# Mutating a minibinder against DNA polymerase III subunits gamma and tau

The target was DNA polymerase III subunits gamma and tau from Litoreibacter, possibly a single domain of the protein.

Target sequence: MKFSTKEDLEIPIDDAFSMLSDFDGFERAILRRGADVARTDKMDHVGVGMSWKARATVRGKKRDFDAKLVEYDRPNQMLFEVKTKNMASTFLVELVPLSRARTRMRIELDVKPQTLSARLLMQSAKLARNTLNRRYKTRIAHFASDLEERHKKGMRTAGVS

Starting binder sequence: HHMTDEEKFEKLVKEAQELAKELEELREEFEEEGGDDEEIEEKINKTEDQLADVTFQAFDIMF

Backbone model:
């Protein structure tokens, strides 16, 4: 099952990509929230082959996630593979410049069930696809708004505003 | 006795299947009534919301 939405950001494409690829920043945010995350590769630079193992508490239970960066085309796109017990997912981030100051961000999530029960769930969930799509778009819109706010605050801190 | 996460997940999958069957029946009934019965349309919308809720609950366990 695939979810895809586009959001227009008041952020130059290079800045948007830098924010979305700030993996150290994401790792710190995850740790602050009480989850565990660690690199499982030995790379000393950002690129394809970076990998993570994360353990988070979701609704009172610990969940294990394996993530890999499998495409890295600065400033245009990143592709991640994320695997859990029951699901294998791909997470695509694509950026297209609209102007020097504006970027269109497309975020696409493709969820592939790994077990019989997960397949049965996905078969049933397809009948509510319109509702699921609306909820996905809402979540991505909030994420996009948060990126824009952080960018604005970063510009003030750097003395650009 | 508390249910395990596997037991909760399987229960949610069965609930999702039941809601999906109900939704198919409501949509078939809606078409038979000419596609303009507001009471049936409300039931469809509520059933879709319930199915989405169950799906997200199952995702919380699965992911």
């Amino acid at each position: 099952m695939k979810f895809s939405t586009k959001e227009d950001l008041e952020i130059p494409i290079d800045d948007a990509f830098s924010m979305l690829s700030d993996f150290d920043g994401f790792e710190r945010a995850i740790l602050r929230r009480g989850a565990d995350v660690a690199r499982t590769d030995k790379m000393d630079h950002v690129g394809v082959g970076m990998s993570w193992k994360a353990r988070a508490t979701v609704r009172g239970k610990k969940r294990d996630f394996d993530a890999k960066l499998v495409e890295y085309d600065r400033p245009n796109q990143m592709l991640f593979e994320v695997k859990t017990k029951n699901m294998a997912s791909t997470f695509l981030v694509e950026l297209v410049p609209l102007s020097r100051a504006r970027t269109r961000m497309r975020i696409e999530l493709d969820v592939k069930p790994q077990t019989l029960s997960a397949r049965l769930l996905m078969q049933s969930a397809k009948l509510a696809r319109n509702t699921l799509n609306r909820r996905y778009k809402t979540r991505i819109a909030h994420f996009a708004s948060d990126l824009e706010e952080r960018h604005k605050k970063g510009m003030r801190t750097a003395g650009v505003s | 006795h508390h249910m395990t996460d596997e037991e909760k997940f399987e229960k949610l999958v069965k609930e999702a299947q039941e809601l999906a069957k109900e939704l198919e029946e409501l949509r078939e009934e809606f078409e038979e009534e000419g596609g303009d019965d507001e009471e049936i349309e409300e039931k469809i919308n509520k059933t879709e919301d319930q199915l989405a809720d169950v799906t997200f609950q199952a995702f919380d366990i699965m992911f």

All structures and changes in binding described here were predicted by computer, and none was measured experimentally.

## 1. A16P and R27Y

In the binder's first helix, A16 grazed target L121 and S124, and R27 hydrogen-bonded to the backbone of target L127. Mutating both was predicted to be very harmful. The candidate could not be placed reliably on the target. Proline may have disrupted the helix, but its effect could not be separated from the loss of the arginine.

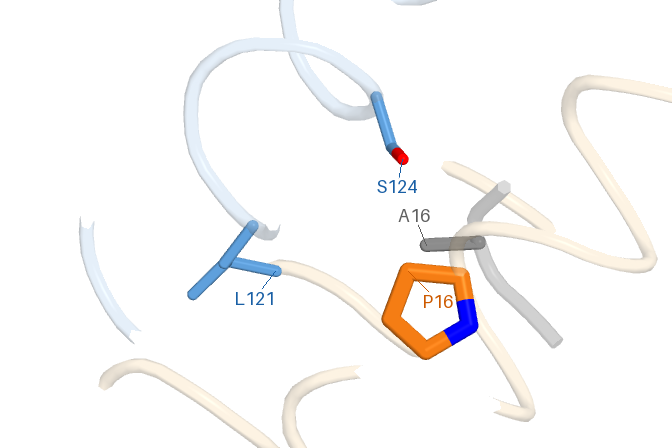
A16P is shown near target L121 and S124, with the old side chain in gray, the new one in orange and target residues in blue. In every panel, a dashed line is a polar contact in that particular model; the text counts only contacts that most of the models share.

## 2. E24T and R27A

Both E24 and R27 of the starting binder, still the parent, touched target L127. Shortening them was predicted to diminish binding. T24 only brushed the leucine and A27 had no consistent contact, suggesting that this end of the helix needed reach.

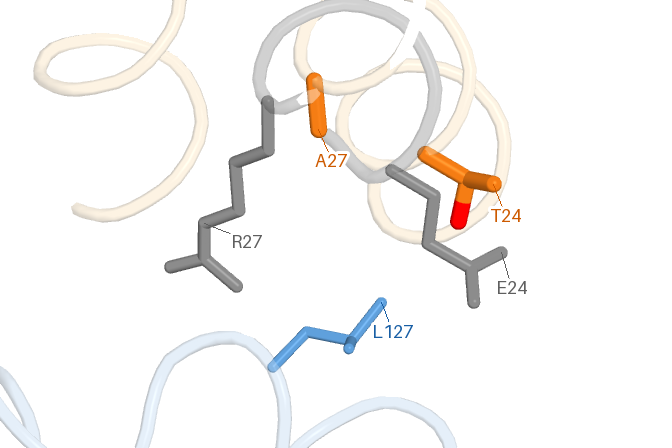
E24T and R27A are shown with target L127.

## 3. A52L and D60E

A52, in the binder's second helix, rested on target T131 and L132. In the binder's tail, D60 formed a salt bridge with target R59 and a backbone hydrogen bond to R63. The modelled interface deteriorated. E60 kept the bridge and L52 additionally reached target A125 and A128, but the binder shifted and lost contacts with S124 and L127. The leucine may have been too bulky.

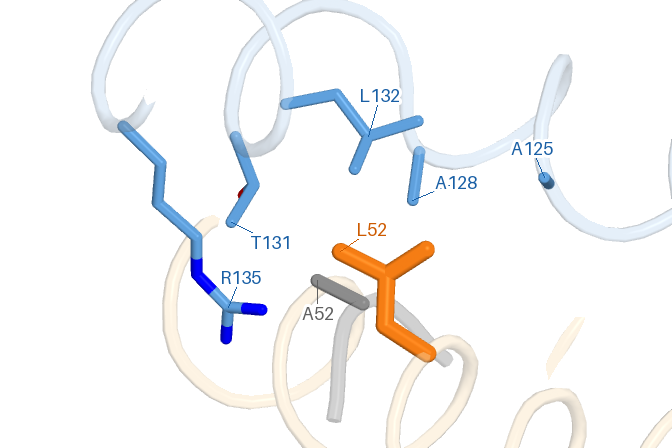
A52L is shown among target A125, A128, T131, L132 and R135.

## 4. D53N and F59A

Binder D53 formed a salt bridge with target R135, while binder F59 lay against target L121 and M122. The candidate was predicted to bind worse. N53 made only a neutral hydrogen bond to R135, and A59 lost steady contact. Either the missing charge or the missing ring could have been responsible.

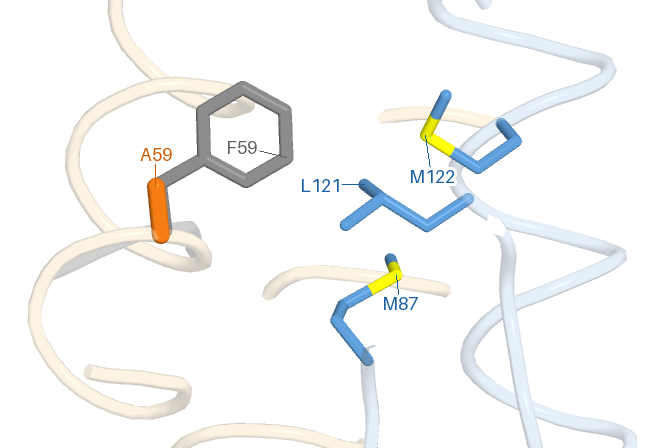
F59A is shown with target M87, L121 and M122.

## 5. L51Q, D53Q and A58V

In the second helix, L51 covered target S124, L127 and A128, D53 paired with R135, and A58 touched L121. These mutations were predicted to diminish binding sharply, and no dependable pose emerged. A polar amide probably suited the largely nonpolar patch under position 51 poorly, though the other mutations may have contributed.

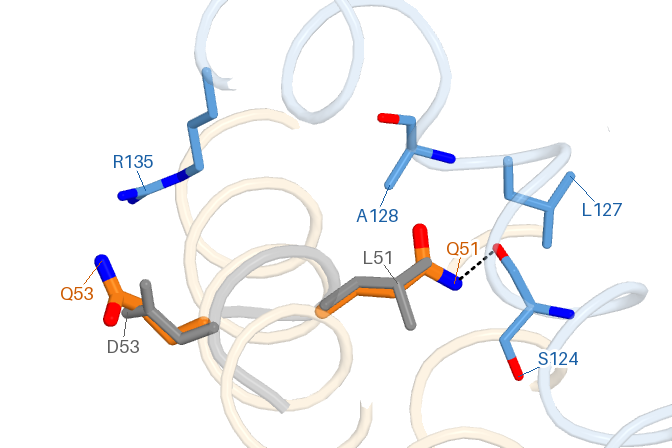
L51Q and D53Q are shown with target S124, L127, A128 and R135.

## 6. K8Y, F9L and D49E

Binder K8 had no regular partner, F9 packed against target S117 and L121, and D49 just reached T131 and R135. The modelled interface improved, and this candidate became the parent, carrying all three mutations forward. Y8 remained free and L9 kept only S117, while E49 formed salt bridges with target R134 and R135. Glutamate's extra reach plausibly helped in this setting, although it was not tested alone.

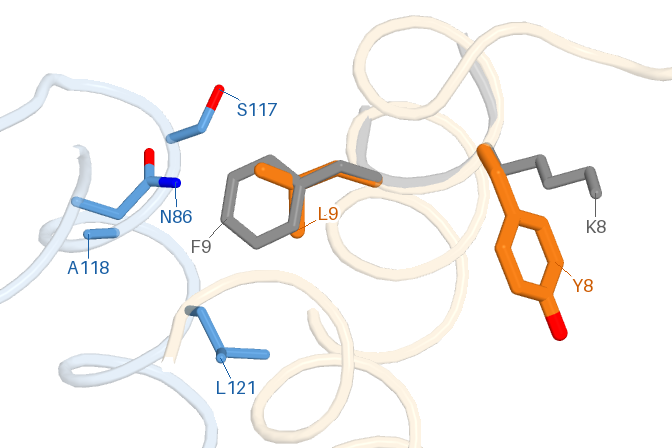
F9L and K8Y are shown near target N86, S117, A118 and L121.

## 7. E48V, M62Q and F63N

The new parent's E48 lay on target A128 and T131. In its tail, M62 touched target T84, N86, M87, A118 and L121, and F63 touched M87 and V111. The combination was predicted to be very harmful. V48 preserved its packing, but neither Q62 nor N63 held a contact. Removing both hydrophobic side chains together probably left the tail unanchored.

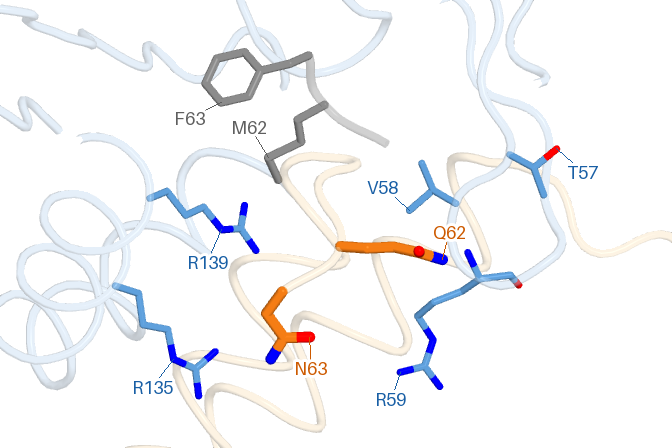
M62Q and F63N are shown with target T57, V58, R59, R135 and R139, with the old binder overlaid on the new pose.

## 8. R27V, E48Y and F56I

Binder R27 bonded to the backbone of target L127, E48 touched A128 and T131, and F56 leaned on L132, R135 and R139. The candidate was predicted to bind far worse. With no trustworthy pose, contacts could not explain why. Valine and isoleucine branch close to the backbone and may have suited the helices less well.

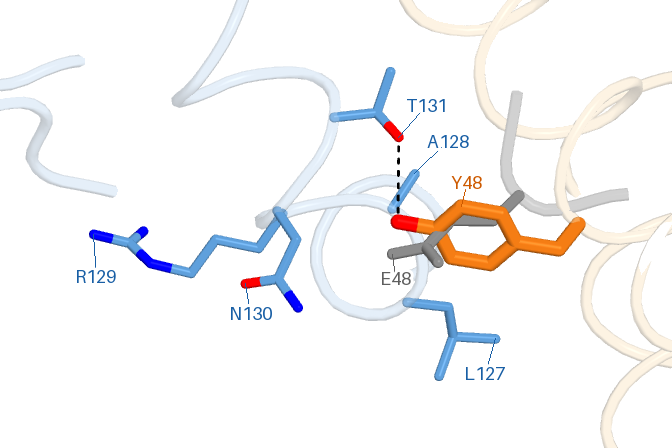
E48Y is shown beside target L127 through T131.

## 9. E48S and F59N

Binder E48 packed against target A128 and T131, and F59 against M87, L121 and M122. This pair was predicted to be harmless but no improvement, so the parent stayed. S48 hydrogen-bonded to T131, while N59 barely met M87. The ring at 59 thus appeared dispensable here, unless the serine compensated for it.

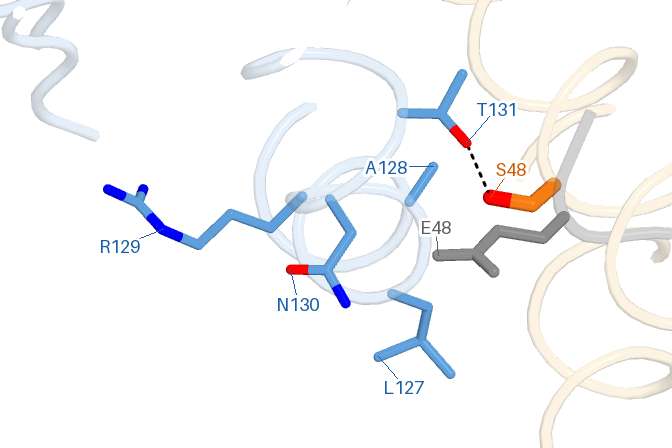
E48S is shown beside target L127 through T131.

## 10. M3L and F56Y

Near the binder's N-terminus, M3 skimmed target K61, while in the second helix F56 rested on L132, R135 and R139. Predicted binding was essentially unchanged, and neither mutation was kept. L3 made no lasting contact and Y56 retained the same partners, so the added hydroxyl apparently offered little.

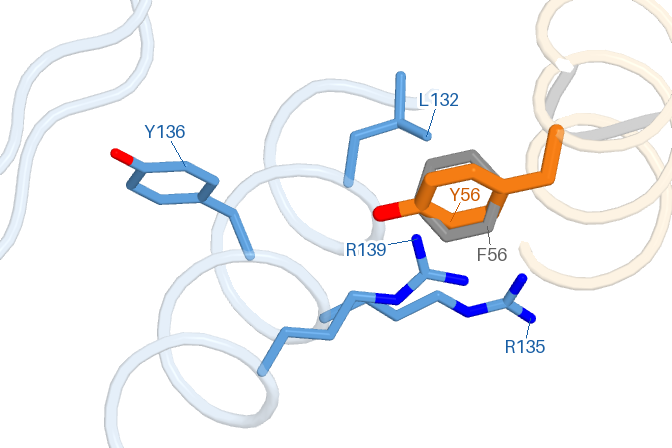
F56Y is shown with target L132, R135, Y136 and R139.

## 11. L9Q, A20G, E48L and F63M

Binder L9 touched target S117, A20 touched S124 and L127, E48 touched A128 and T131, and F63 touched M87 and V111. The modelled interface deteriorated. Q9 hydrogen-bonded to S117 and M63 kept its partners, but L48 held only A128 and G20 scarcely reached L127. Binder L51 also lost L127, so looser packing along that target helix was a possible cause.

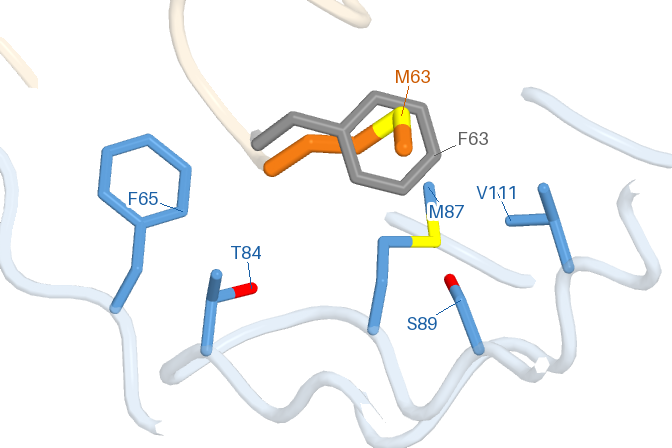
F63M is shown among target F65, T84, M87, S89 and V111.

## 12. E48M, E49Y and F59R

Binder E48 sat on target A128 and T131, E49 paired with R134 and R135, and F59 contacted M87, L121 and M122. Predicted binding was greatly diminished. M48 made only glancing contacts, Y49 traded the salt bridges for packing on T131, and R59 of the binder ended up near target R139. Repulsion between those arginines probably contributed.

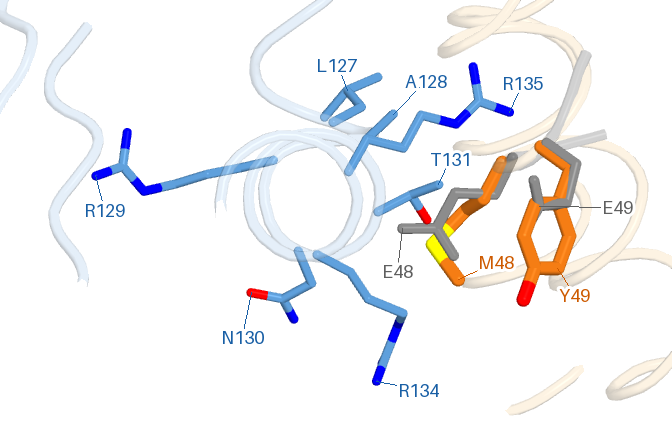
E48M and E49Y are shown with target L127 through T131, R134 and R135.

## 13. L9E, A52K, A58G and F59H

Binder L9 met target S117, A52 met T131 and L132, A58 met L121, and F59 met M87, L121 and M122. The candidate was predicted to bind worse. It adopted a different pose, with H59 hydrogen-bonding to target T84 and S89, E9 bonding to N86, and G58 nearly free. K52 held only L132, and its length may have unsettled the original fit.

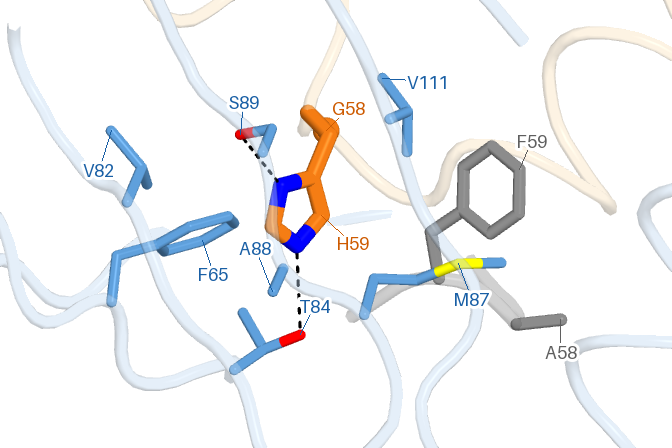
F59H and A58G are shown with target F65, V82, T84, M87, A88, S89 and V111, with the old binder overlaid on the new pose.

## 14. Q17R, E48Y and E49Y

Binder Q17 brushed target L120 and S124, E48 lay on A128 and T131, and E49 bridged to R134 and R135. The modelled interface deteriorated badly. R17 remained marginal, Y48 moved onto L127, Y49 lay on T131, and binder R27 lost its hydrogen bond. Each tyrosine had already appeared in a poor candidate, suggesting that rings fitted badly here.

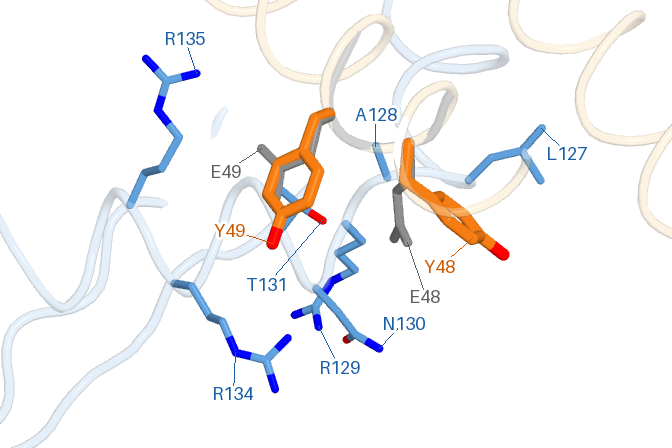
E48Y and E49Y are shown with target L127 through T131, R134 and R135.

## 15. F56E and A58G

Binder F56 packed against target L132, R135 and R139, and A58 against L121. These mutations were predicted to boost binding, and both passed into the new parent. E56 still touched L132 and added salt bridges to both arginines, while G58 largely withdrew from L121. Charge complementarity was the likelier benefit, though glycine's share was not isolated.

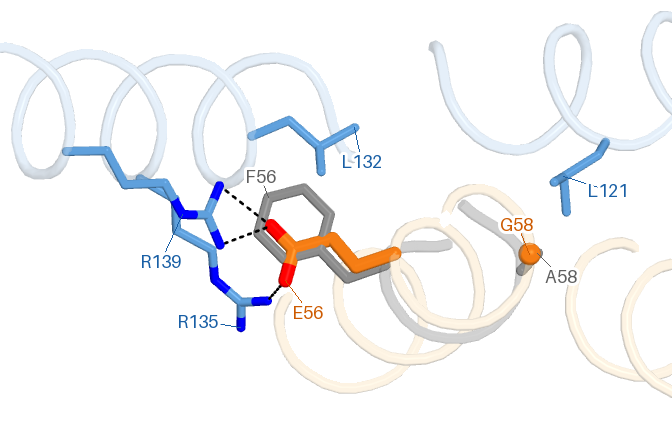
F56E and A58G are shown with target L121, L132, R135 and R139.

## 16. L9I, A20I and L51Q

Binder L9 contacted target S117, while A20 and L51 shared S124 and L127, with L51 also on A128. The candidate was predicted to bind much worse. I9 kept S117, I20 kept only L127, and Q51 hydrogen-bonded to S124. Binder residues 23, 24 and 51 all lost L127, and the new hydrogen bonds apparently could not replace that packing.

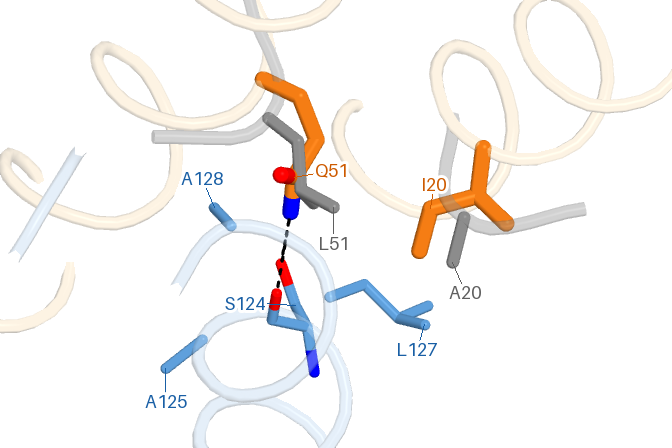
L51Q and A20I are shown with target S124, A125, L127 and A128.

## 17. D53F, T55M, I61D and F63W

Binder D53 paired with target R135, T55 rested on A125 and L132, I61 grazed R63 and N86, and F63 touched T84, M87 and V111. The set was predicted to be very harmful. D61 gained a salt bridge with target R63, M55 added L121, and W63 moved to L109, Y136 and R139. However, F53 could not bridge to R135 and binder E56 left L132, losses that may have outweighed the gains.

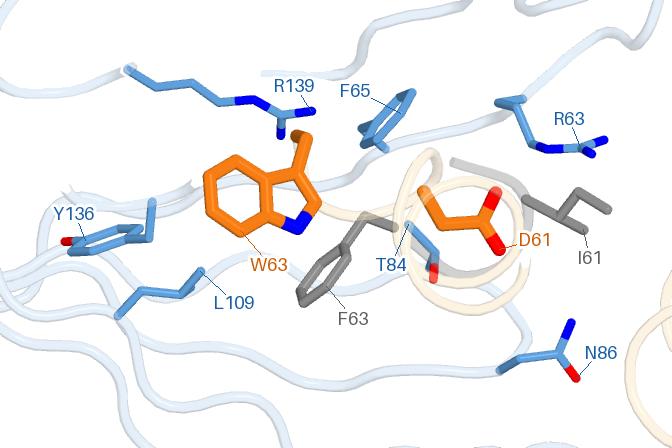
F63W and I61D are shown with target R63, F65, T84, N86, L109, Y136 and R139, with the old binder overlaid on the new pose.

## 18. T4Y, L12I, D53Q and T55L

Binder T4 and L12 lightly touched target K61 and L121, respectively, while D53 paired with R135 and T55 lay on A125 and L132. The modelled interface deteriorated. Y4 packed against K61 and I12 changed little, but Q53 lost the salt bridge and L55 slid off L132 toward L121 and S124. Binder E56 also lost L132 and R139. Again, removing the charge at 53 or enlarging 55 seemed costly.

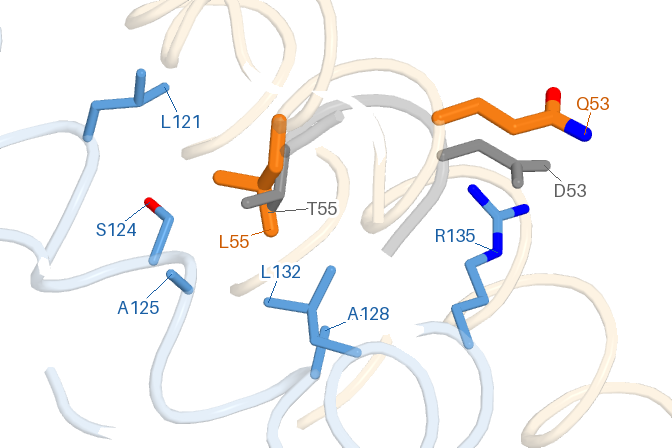
T55L and D53Q are shown with target L121, S124, A125, A128, L132 and R135.

## 19. D5E, E48R, E49K and M62Q

Binder D5 bridged to target K61 and R63, and E49 to R134 and R135. E48 packed on A128 and T131 and hydrogen-bonded to the latter, while M62 touched T84, N86, M87, A118 and L121. The mutations were predicted to be helpful, and all were kept.

E5 retained target R63 and touched K85, R48 kept its packing, and K49 lost the salt bridges. Q62 turned to target R59, bonding to its backbone, and binder F63 settled among target F3, L109, L132, R135 and Y136. The rearranged tail may have helped, with F63 supplying an anchor that candidate 7 lacked. The contacts did not explain why two charge reversals were tolerated.

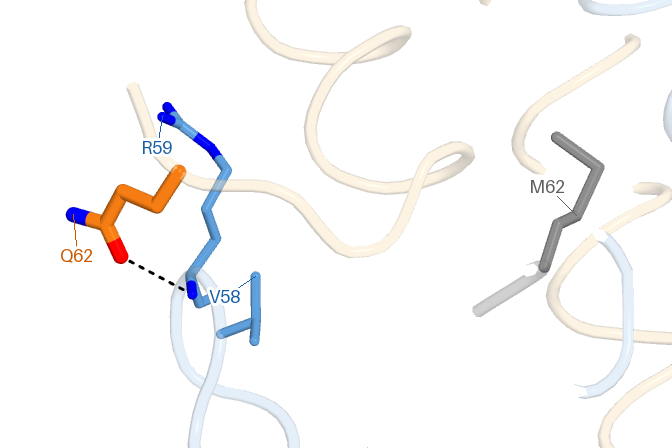
M62Q is shown with target V58 and R59, with the old binder overlaid on the new pose.

## The resulting design

Candidate 19 was the best overall, with a confidently modelled interface and much better predicted binding than the starting binder. It carried D5E, K8Y, F9L, E48R, D49K, F56E, A58G and M62Q.

Final binder sequence: HHMTEEEYLEKLVKEAQELAKELEELREEFEEEGGDDEEIEEKINKTRKQLADVTEQGFDIQF

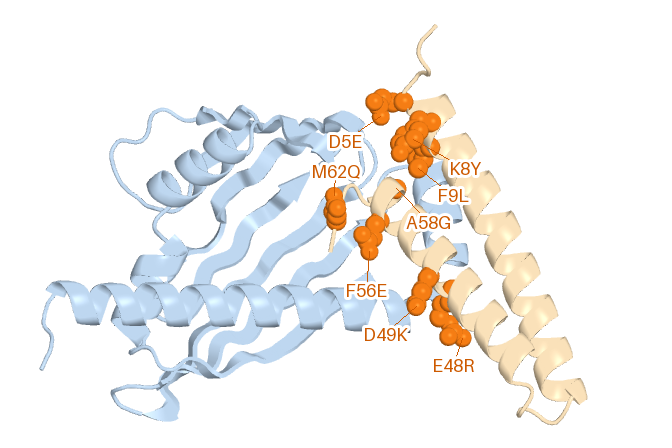
The final complex is shown with the target in pale blue, the binder in pale orange and side chains that differ from the start as orange spheres.

## What the predictions favored

Because mutations always came in groups, these preferences are inferences. The predictions favored close packing along the target's helical surface from S117 to L132. On the binder, that meant nonpolar L9, V13, L23 and L51, small residues at 20, 52 and 55, and long E24 reaching target L127. Every replacement of R27 came in a worse candidate, although the final model lacked its hydrogen bond.

Acidic side chains suited the target's arginines: binder D53 and E56 faced R59 and R135, and E5 and D60 faced R63. Charge at binder positions 48 and 49 was more flexible. In the tail, the predictions favored keeping F63 as a hydrophobic anchor, and position 62 could then be polar. Binder F59 covered target M87, V111, L121 and M122, though asparagine was tolerated once.

The changes to avoid, on this evidence, were proline within the first helix, glutamine at 51, larger residues at 20, 52 or 55, loss of the acid at 53, tyrosine at 48 or 49, arginine at 59, and making both 62 and 63 polar.